The target is the rosid protein SRC2, or possibly one domain of it: MEQRTLKLKLISAKDLKDVNFISKMDVYAVVSLQGDDSHGKQKTKTKVAKDCGTHPTWNFPMKFTLDELLLNRLSLEFKLVCDRSLGDKDIGQVVVPVKELFDSVAAAAADPNSMKFIAYQVRKPSGKPKGELHFSYKFGDKVPFPVTAARREGL

The starting nanobody, numbered sequentially along its chain, was: QVQLVESGGGLVQPGGSLRLSCAASGISVFPAYMGWYRQAPGKQRELVARSDYDGNANYADSVKGRFTISRDNDKSTVYLQMNSLKPEDTAVYYCNINSLIGGTLREYNSWGQGTQVTVSS

All structures and binding outcomes here are computer predictions, not measurements.

## Candidate 1

Ser28Asp + Tyr53Phe + Leu100Phe + Leu105Ala came out far behind the starting design in the prediction, so the start remained the running best. Originally, Tyr53 in CDR2 lay against the target's Ile11 and Phe117, while Ser28 in CDR1 only grazed target Lys14. In CDR3, Leu100 rested on target Ile118 and formed a backbone hydrogen bond with Ala119, and Leu105 leaned on target Glu100. The mutant could not be placed reliably. Enlarging one leucine while shortening the other may have spoiled the fit of CDR3.

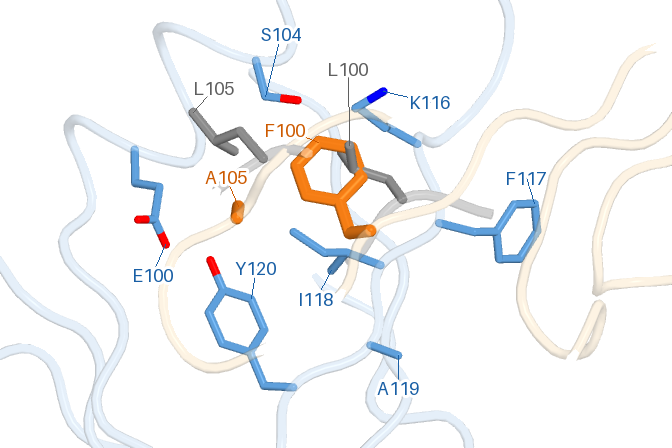
Leu100Phe and Leu105Ala near target Glu100, Ile118 and Ala119, with old side chains gray, new ones orange and target residues blue. Dashes in these pictures mark polar contacts in a single prediction; only those that persist from model to model count as bonds in the text.

## Candidate 2

With Phe30Trp + Asp54Glu the modelled interface improved, and this became the running best. In CDR1, Phe30 had covered the target's Phe117, Ile118, Ala119 and His134. Trp30 gave up Ala119 but reached Ile11, and its larger ring plausibly suits this broad, mostly nonpolar strand surface. Glu54 in CDR2 kept the salt bridge to target Lys9 and the contact with Phe117, and also lay along the lysine. Either mutation could have contributed.

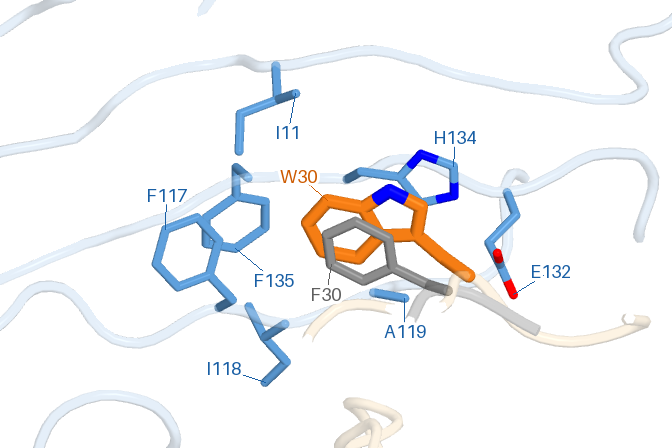
Phe30Trp among target Ile11, Phe117, Ile118, Ala119 and His134.

## Candidate 3

Ile27Tyr + Ser28Thr + Glu54Asp + Thr104Ser was predicted to bind better and took over as the running best. Where Ser28 had only brushed the target's Lys14 and Glu132, the backbone of Thr28 hydrogen-bonded to Lys14. Perhaps the branched side chain steadied CDR1. Tyr27 traded a faint contact with target Lys14 for faint ones with Asp15 and Glu132, and the binder's Ser104 just reached target Glu100. The restored Asp54 still paired with target Lys9, so either acid could make that salt bridge.

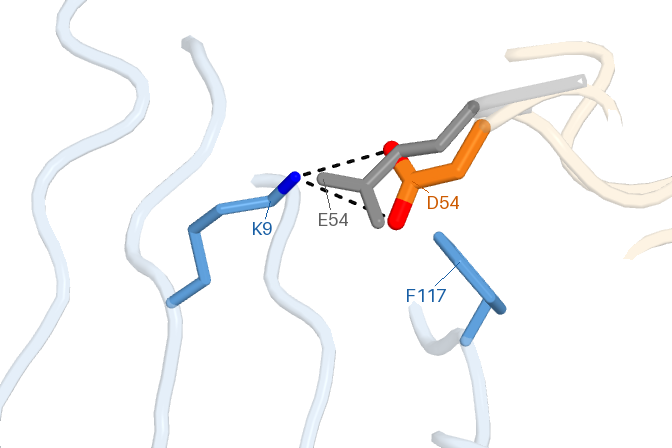
Glu54Asp beside target Lys9 and Phe117.

## Candidate 4

Predicted binding was sharply reduced by Trp30Phe + Leu100Ser + Ile101Val + Leu105Ala, and candidate 3 stayed the running best. Phe30 lost the contact with target Ile11 and a backbone hydrogen bond that Trp30 had been making to Glu132. Ala105 fell short of the target's Glu100 and Ser104, and Val101 remained marginal. The binder's Ser100 and Glu107 gained a hydrogen bond and a salt bridge, respectively, to target Lys116. These exposed polar links apparently could not make up for the smaller nonpolar side chains.

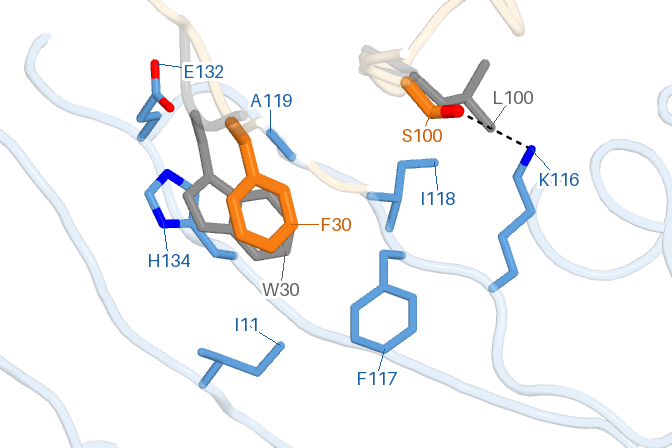
Trp30Phe and Leu100Ser with target Ile11, Lys116, Ile118 and Glu132.

## Candidate 5

Tyr33Trp + Asn98Ala was predicted to be highly damaging and was dropped. Tyr33 in CDR1 had both pressed against target Phe117 and hydrogen-bonded to its backbone. Trp33, lacking the hydroxyl, only skimmed the target's Met115 and Phe117, and the bond from Trp30 to target Glu132 disappeared. Position 98 had no lasting contact in either form, though an effect on loop shape is possible. A larger ring did not mean more contact here.

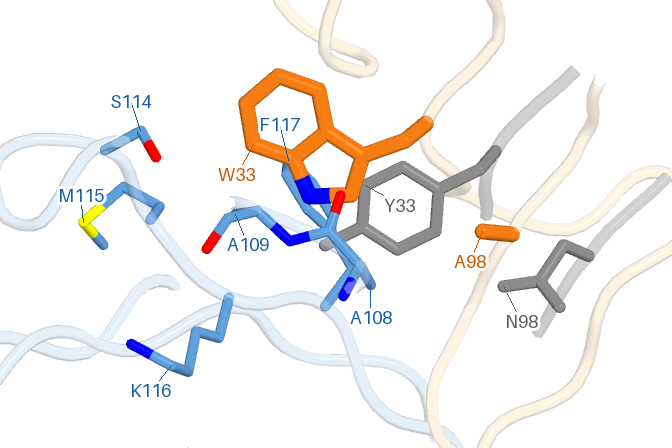
Tyr33Trp and Asn98Ala near target Ala108, Met115 and Phe117.

## Candidate 6

Asp54Tyr + Glu107Ile came out behind in the prediction, leaving the running best in place. Tyr54 spread over the target's Lys9, Ile11, Asn59 and Phe117 and hydrogen-bonded to Asn59, but a neutral ring cannot form a salt bridge with Lys9. The binder's residue 107 held no consistent contact before or after. This suggests that the charge pair was worth more than the extra surface.

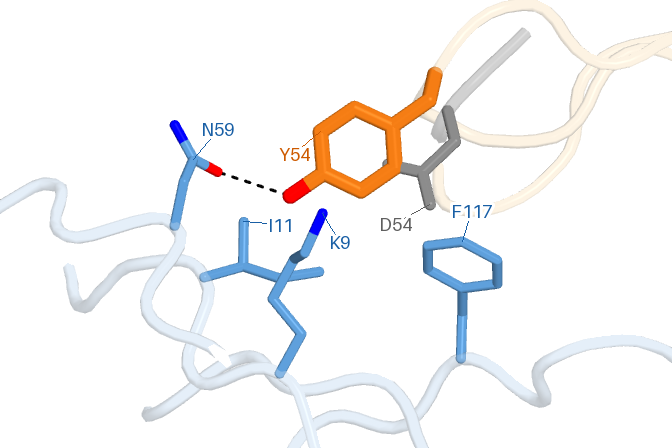
Asp54Tyr with target Lys9, Ile11, Asn59 and Phe117.

## Candidate 7

The modelled interface deteriorated badly with Asp52Glu + Ile101Phe, and neither mutation was kept. Asp52 in CDR2 had sat against target Phe117, while Ile101 in CDR3 had been at the edge of target Ala119. No trustworthy binding arrangement emerged for the mutant. Both replacements are larger, so crowding is possible, but the contacts do not settle the cause.

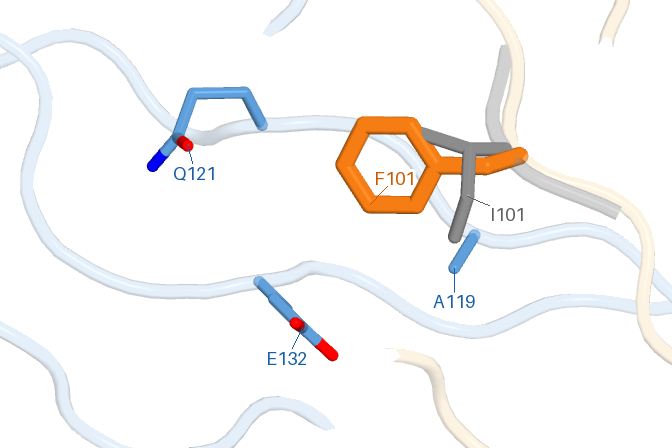
Ile101Phe near target Ala119, Gln121 and Glu132.

## Candidate 8

Thr28Asn + Trp30Leu was predicted to bind much worse and was discarded. Asn28 lost the backbone hydrogen bond to target Lys14. Leu30 still met the target's Ile11 and His134 but no longer Phe117, Ile118 or Glu132, as though too small to span the patch. Binder Asp54 also slipped off target Phe117. New contacts, from Ala32 to target Phe117 and from Tyr33 to the backbone of target Met115, did not compensate.

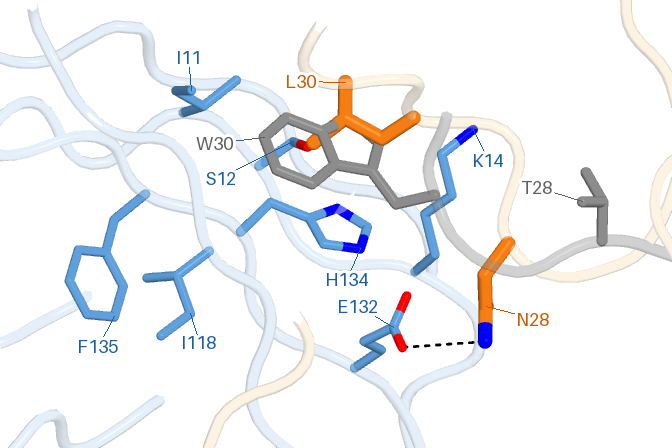
Trp30Leu and Thr28Asn with target Ile11, Lys14, Ile118 and His134.

## Candidate 9

Tyr53Leu + Gly103His fell far behind in the prediction, so the running best stood. Tyr53 had laid its ring on the target's Ile11 and Phe117, and the backbone of Gly103 in CDR3 had hydrogen-bonded to Glu100 in a target helix. The model found no convincing placement for the mutant. Leucine lacks the flat aromatic face, and histidine restricts a backbone more than glycine does, so either could have mattered.

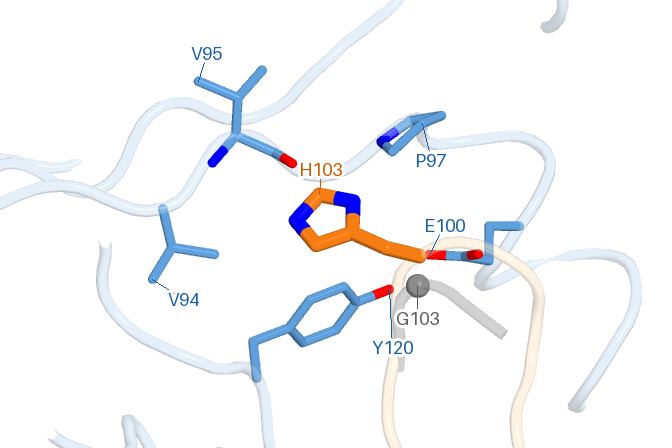
Gly103His near target Pro97, Glu100 and Tyr120.

## Candidate 10

For Trp30Phe + Ser99Gly, predicted binding was reduced, and the pair was not carried forward. Phe30 touched the target's Phe117, Ala119 and His134, but lacked tryptophan's contacts with Ile11 and Ile118 and the backbone bond to Glu132. Binder position 99 made no persistent contact as either residue. The smaller ring is the more visible explanation, although glycine might also have loosened CDR3.

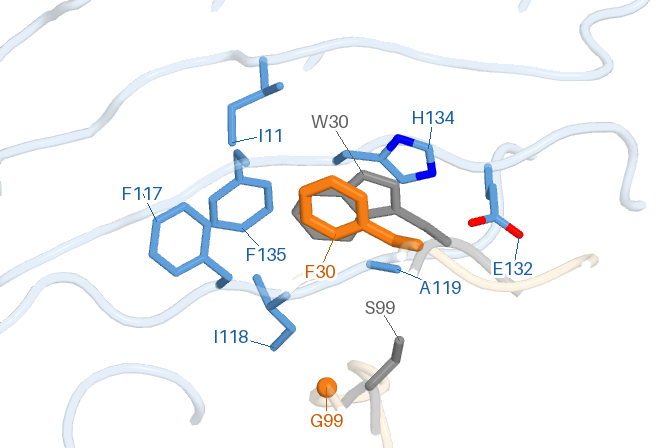
Trp30Phe and Ser99Gly, shown with target Ile11, Phe117, Ile118 and His134.

## Candidate 11

Thr28Tyr + Leu100Thr was predicted to bind worse and was set aside. Tyr28 preserved the backbone hydrogen bond to target Lys14, and Thr100 preserved both the contact with target Ile118 and the backbone pairing with Ala119. The contacts therefore do not explain the decline. One possibility is that the shorter, more polar threonine covered Ile118 less well than leucine.

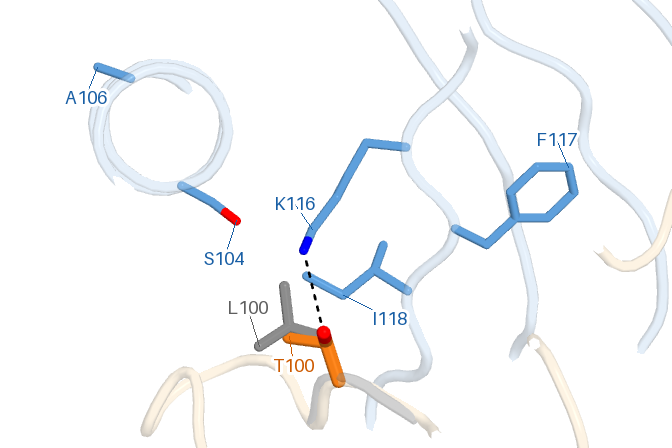
Leu100Thr beside target Lys116, Phe117 and Ile118.

## Candidate 12

Trp30Phe + Tyr53Phe + Glu107Val + Tyr108Ser made the modelled interface much poorer, and the running best was retained. Phe30 again missed the target's Ile11 and Glu132, whereas Phe53 kept tyrosine's contacts with target Ile11 and Phe117. Val107 came faintly within reach of target Ala106, the binder's residue 108 remained unengaged, and Ala32 settled against target Phe117. Only the loss at position 30 was visible, and it may not account for so large a drop.

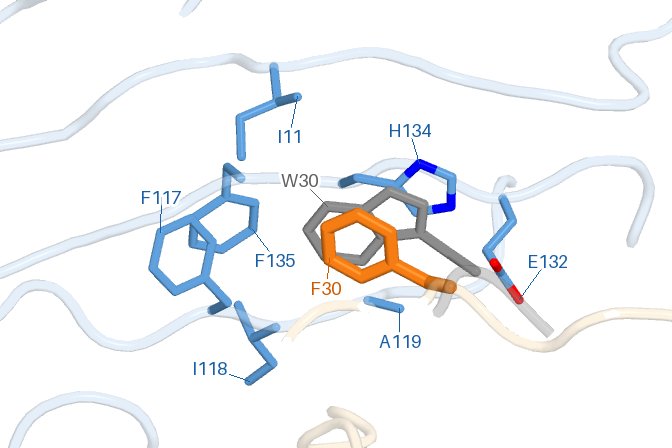
Trp30Phe with target Ile11, Phe117, Glu132 and His134.

## Candidate 13

The prediction put Ala32Ser + Leu100Ser far behind, and both mutations were rejected. Ser32, like alanine, scarcely met target Phe117. The binder's Ser100 and Glu107 again bonded to target Lys116, and Ser100 kept its contacts with target Ile118 and Ala119. In CDR1, however, Trp30 lost its bond to target Glu132 and Tyr33 no longer rested on Phe117. As in candidate 4, polar links to Lys116 seemed a poor exchange for leucine and a well-seated CDR1.

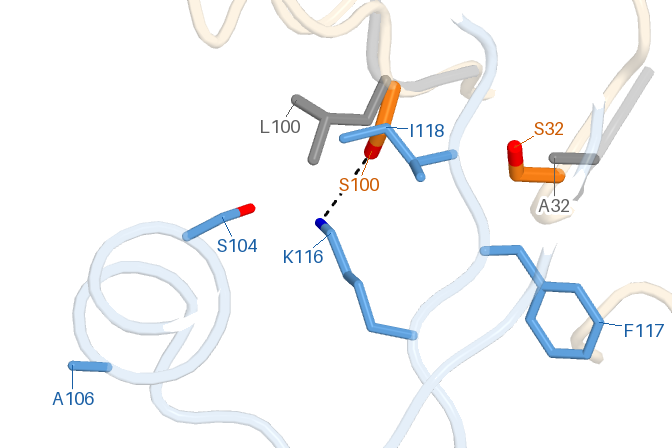
Leu100Ser and Ala32Ser near target Lys116, Phe117 and Ile118.

## Candidate 14

Tyr53Lys + Asp54Glu + Gly102Tyr + Gly103Ser was predicted to be severely damaging and went no further. The complex could not be modelled with confidence. Gly102 had paired its backbone with target Ala119, and Gly103 had bonded to target Glu100, an approach that added side chains might obstruct. Lys53 also put a positive charge where tyrosine had covered the target's nonpolar Ile11 and Phe117. Glu54 is a less likely cause, having held its salt bridge in candidate 2.

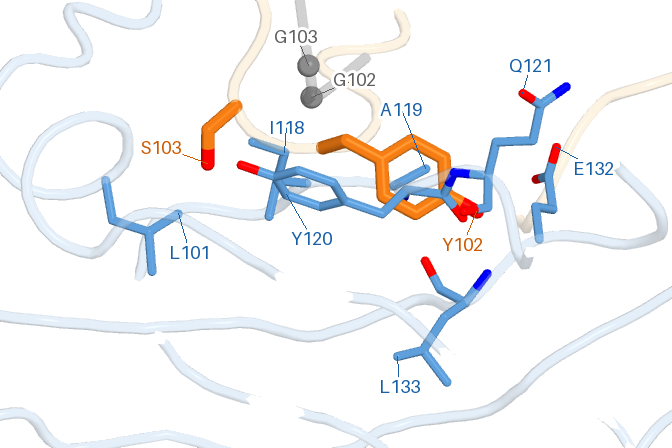
Gly102Tyr and Gly103Ser, laid onto the earlier design's pose, near target Ala119, Tyr120 and Gln121.

## Candidate 15

Predicted binding dropped steeply with Tyr33Leu + Arg50Ile, so the running best was unchanged. The mutant's position on the target was left uncertain. Leucine offers neither the ring nor the hydroxyl with which Tyr33 could engage target Phe117. Arg50 in CDR2 had no stable contact in the running best, but may have supported its neighbours. Together with candidate 5, this hints at a preference for tyrosine at 33.

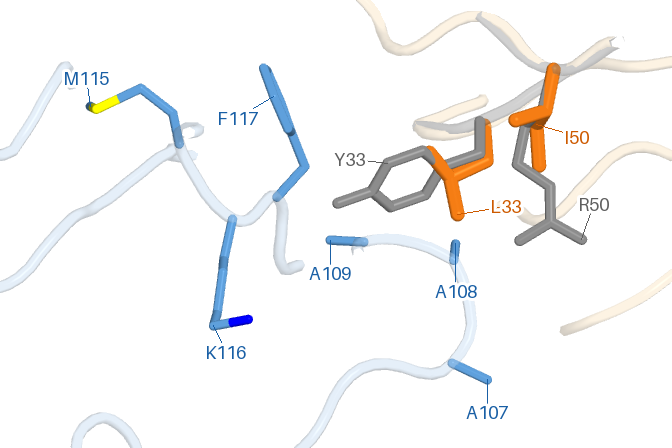
Tyr33Leu and Arg50Ile, laid onto the earlier design's pose, near target Ala108, Met115 and Phe117.

## Candidate 16

Val29Ile + Gly103Glu came out behind in the prediction and was not adopted. Glu103 formed a salt bridge with target Arg123 in place of glycine's backbone bond to target Glu100, whose negative charge may have repelled it. Ile29 stayed peripheral, near target Lys14. The binder's Arg50 and Asn98 picked up contacts with target Ala108, while Trp30 lost its bond to Glu132. The new contacts apparently did not repay the lost backbone bonds.

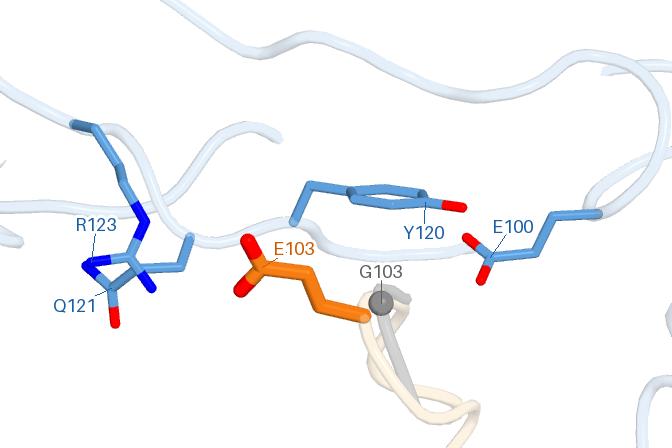
Gly103Glu with target Glu100, Tyr120 and Arg123.

## Candidate 17

Trp30Lys + Gly102Arg + Gly103Asn + Glu107Lys was predicted to bind far worse and was abandoned. No dependable model of the complex was obtained. A flexible, charged lysine replaced the ring spanning the target's Ile11, Phe117, Ile118 and His134, and both glycines of the CDR3 tip gained side chains. The added positive charge may also have been unwelcome near the target's lysines, but these effects cannot be separated.

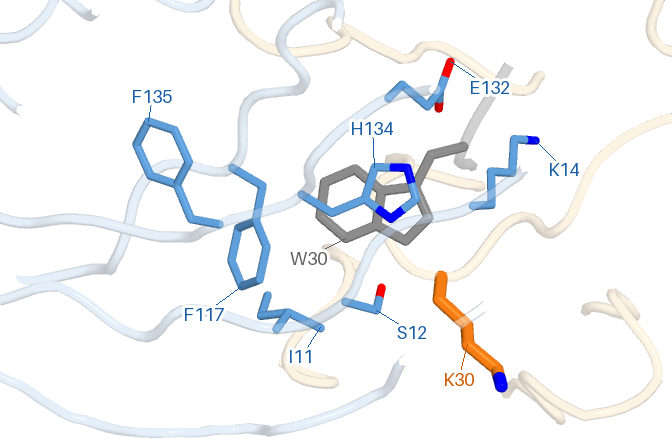
Trp30Lys, laid onto the earlier design's pose, among target Ile11, Lys14, Phe117 and His134.

## What the predictions favor

The overall best was candidate 3, which differed from the start by Ile27Tyr + Ser28Thr + Phe30Trp + Thr104Ser. It was predicted to bind far better than the starting design, with moderate confidence in the modelled interface.

Its sequence was: QVQLVESGGGLVQPGGSLRLSCAASGYTVWPAYMGWYRQAPGKQRELVARSDYDGNANYADSVKGRFTISRDNDKSTVYLQMNSLKPEDTAVYYCNINSLIGGSLREYNSWGQGTQVTVSS

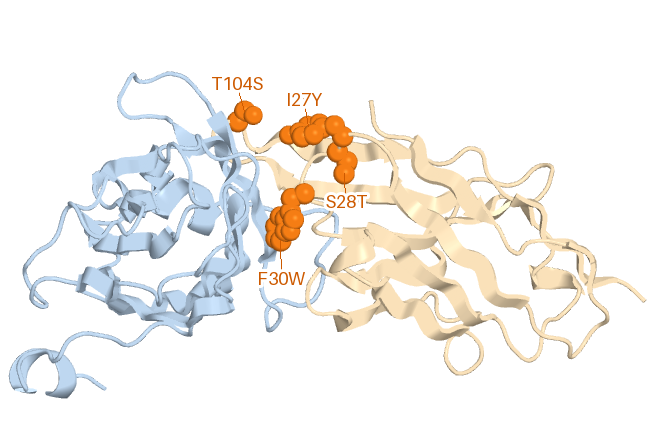
The final complex, with the target pale blue, the binder pale orange and side chains that differ from the start as orange spheres.

Since mutations were always tested in groups, preferences at single positions are inferences. The predictions favor aromatic coverage of the target's strand surface around Ile11, Phe117, Ile118 and His134, supplied by the binder's Trp30, Tyr33 and Tyr53. Binder Asp52 adds a contact with that same Phe117. At the edges, they favor an acid at binder position 54 for target Lys9, and Thr28 with its backbone bond to target Lys14.

In CDR3, they favor Leu100 against target Ile118 and Leu105 against the target's Glu100 and Ser104. They also favor glycines at binder positions 102 and 103, whose backbones bond to target Ala119 and Glu100, respectively.

The changes to avoid, on this computed evidence, are shrinking Trp30, replacing Tyr33, removing the ring at 53 or the charge at 54, shortening the two leucines, and adding side chains to the two glycines. New polar bonds to the target's Lys116, Asn59 or Arg123 never brought a predicted gain when these existing features were given up for them.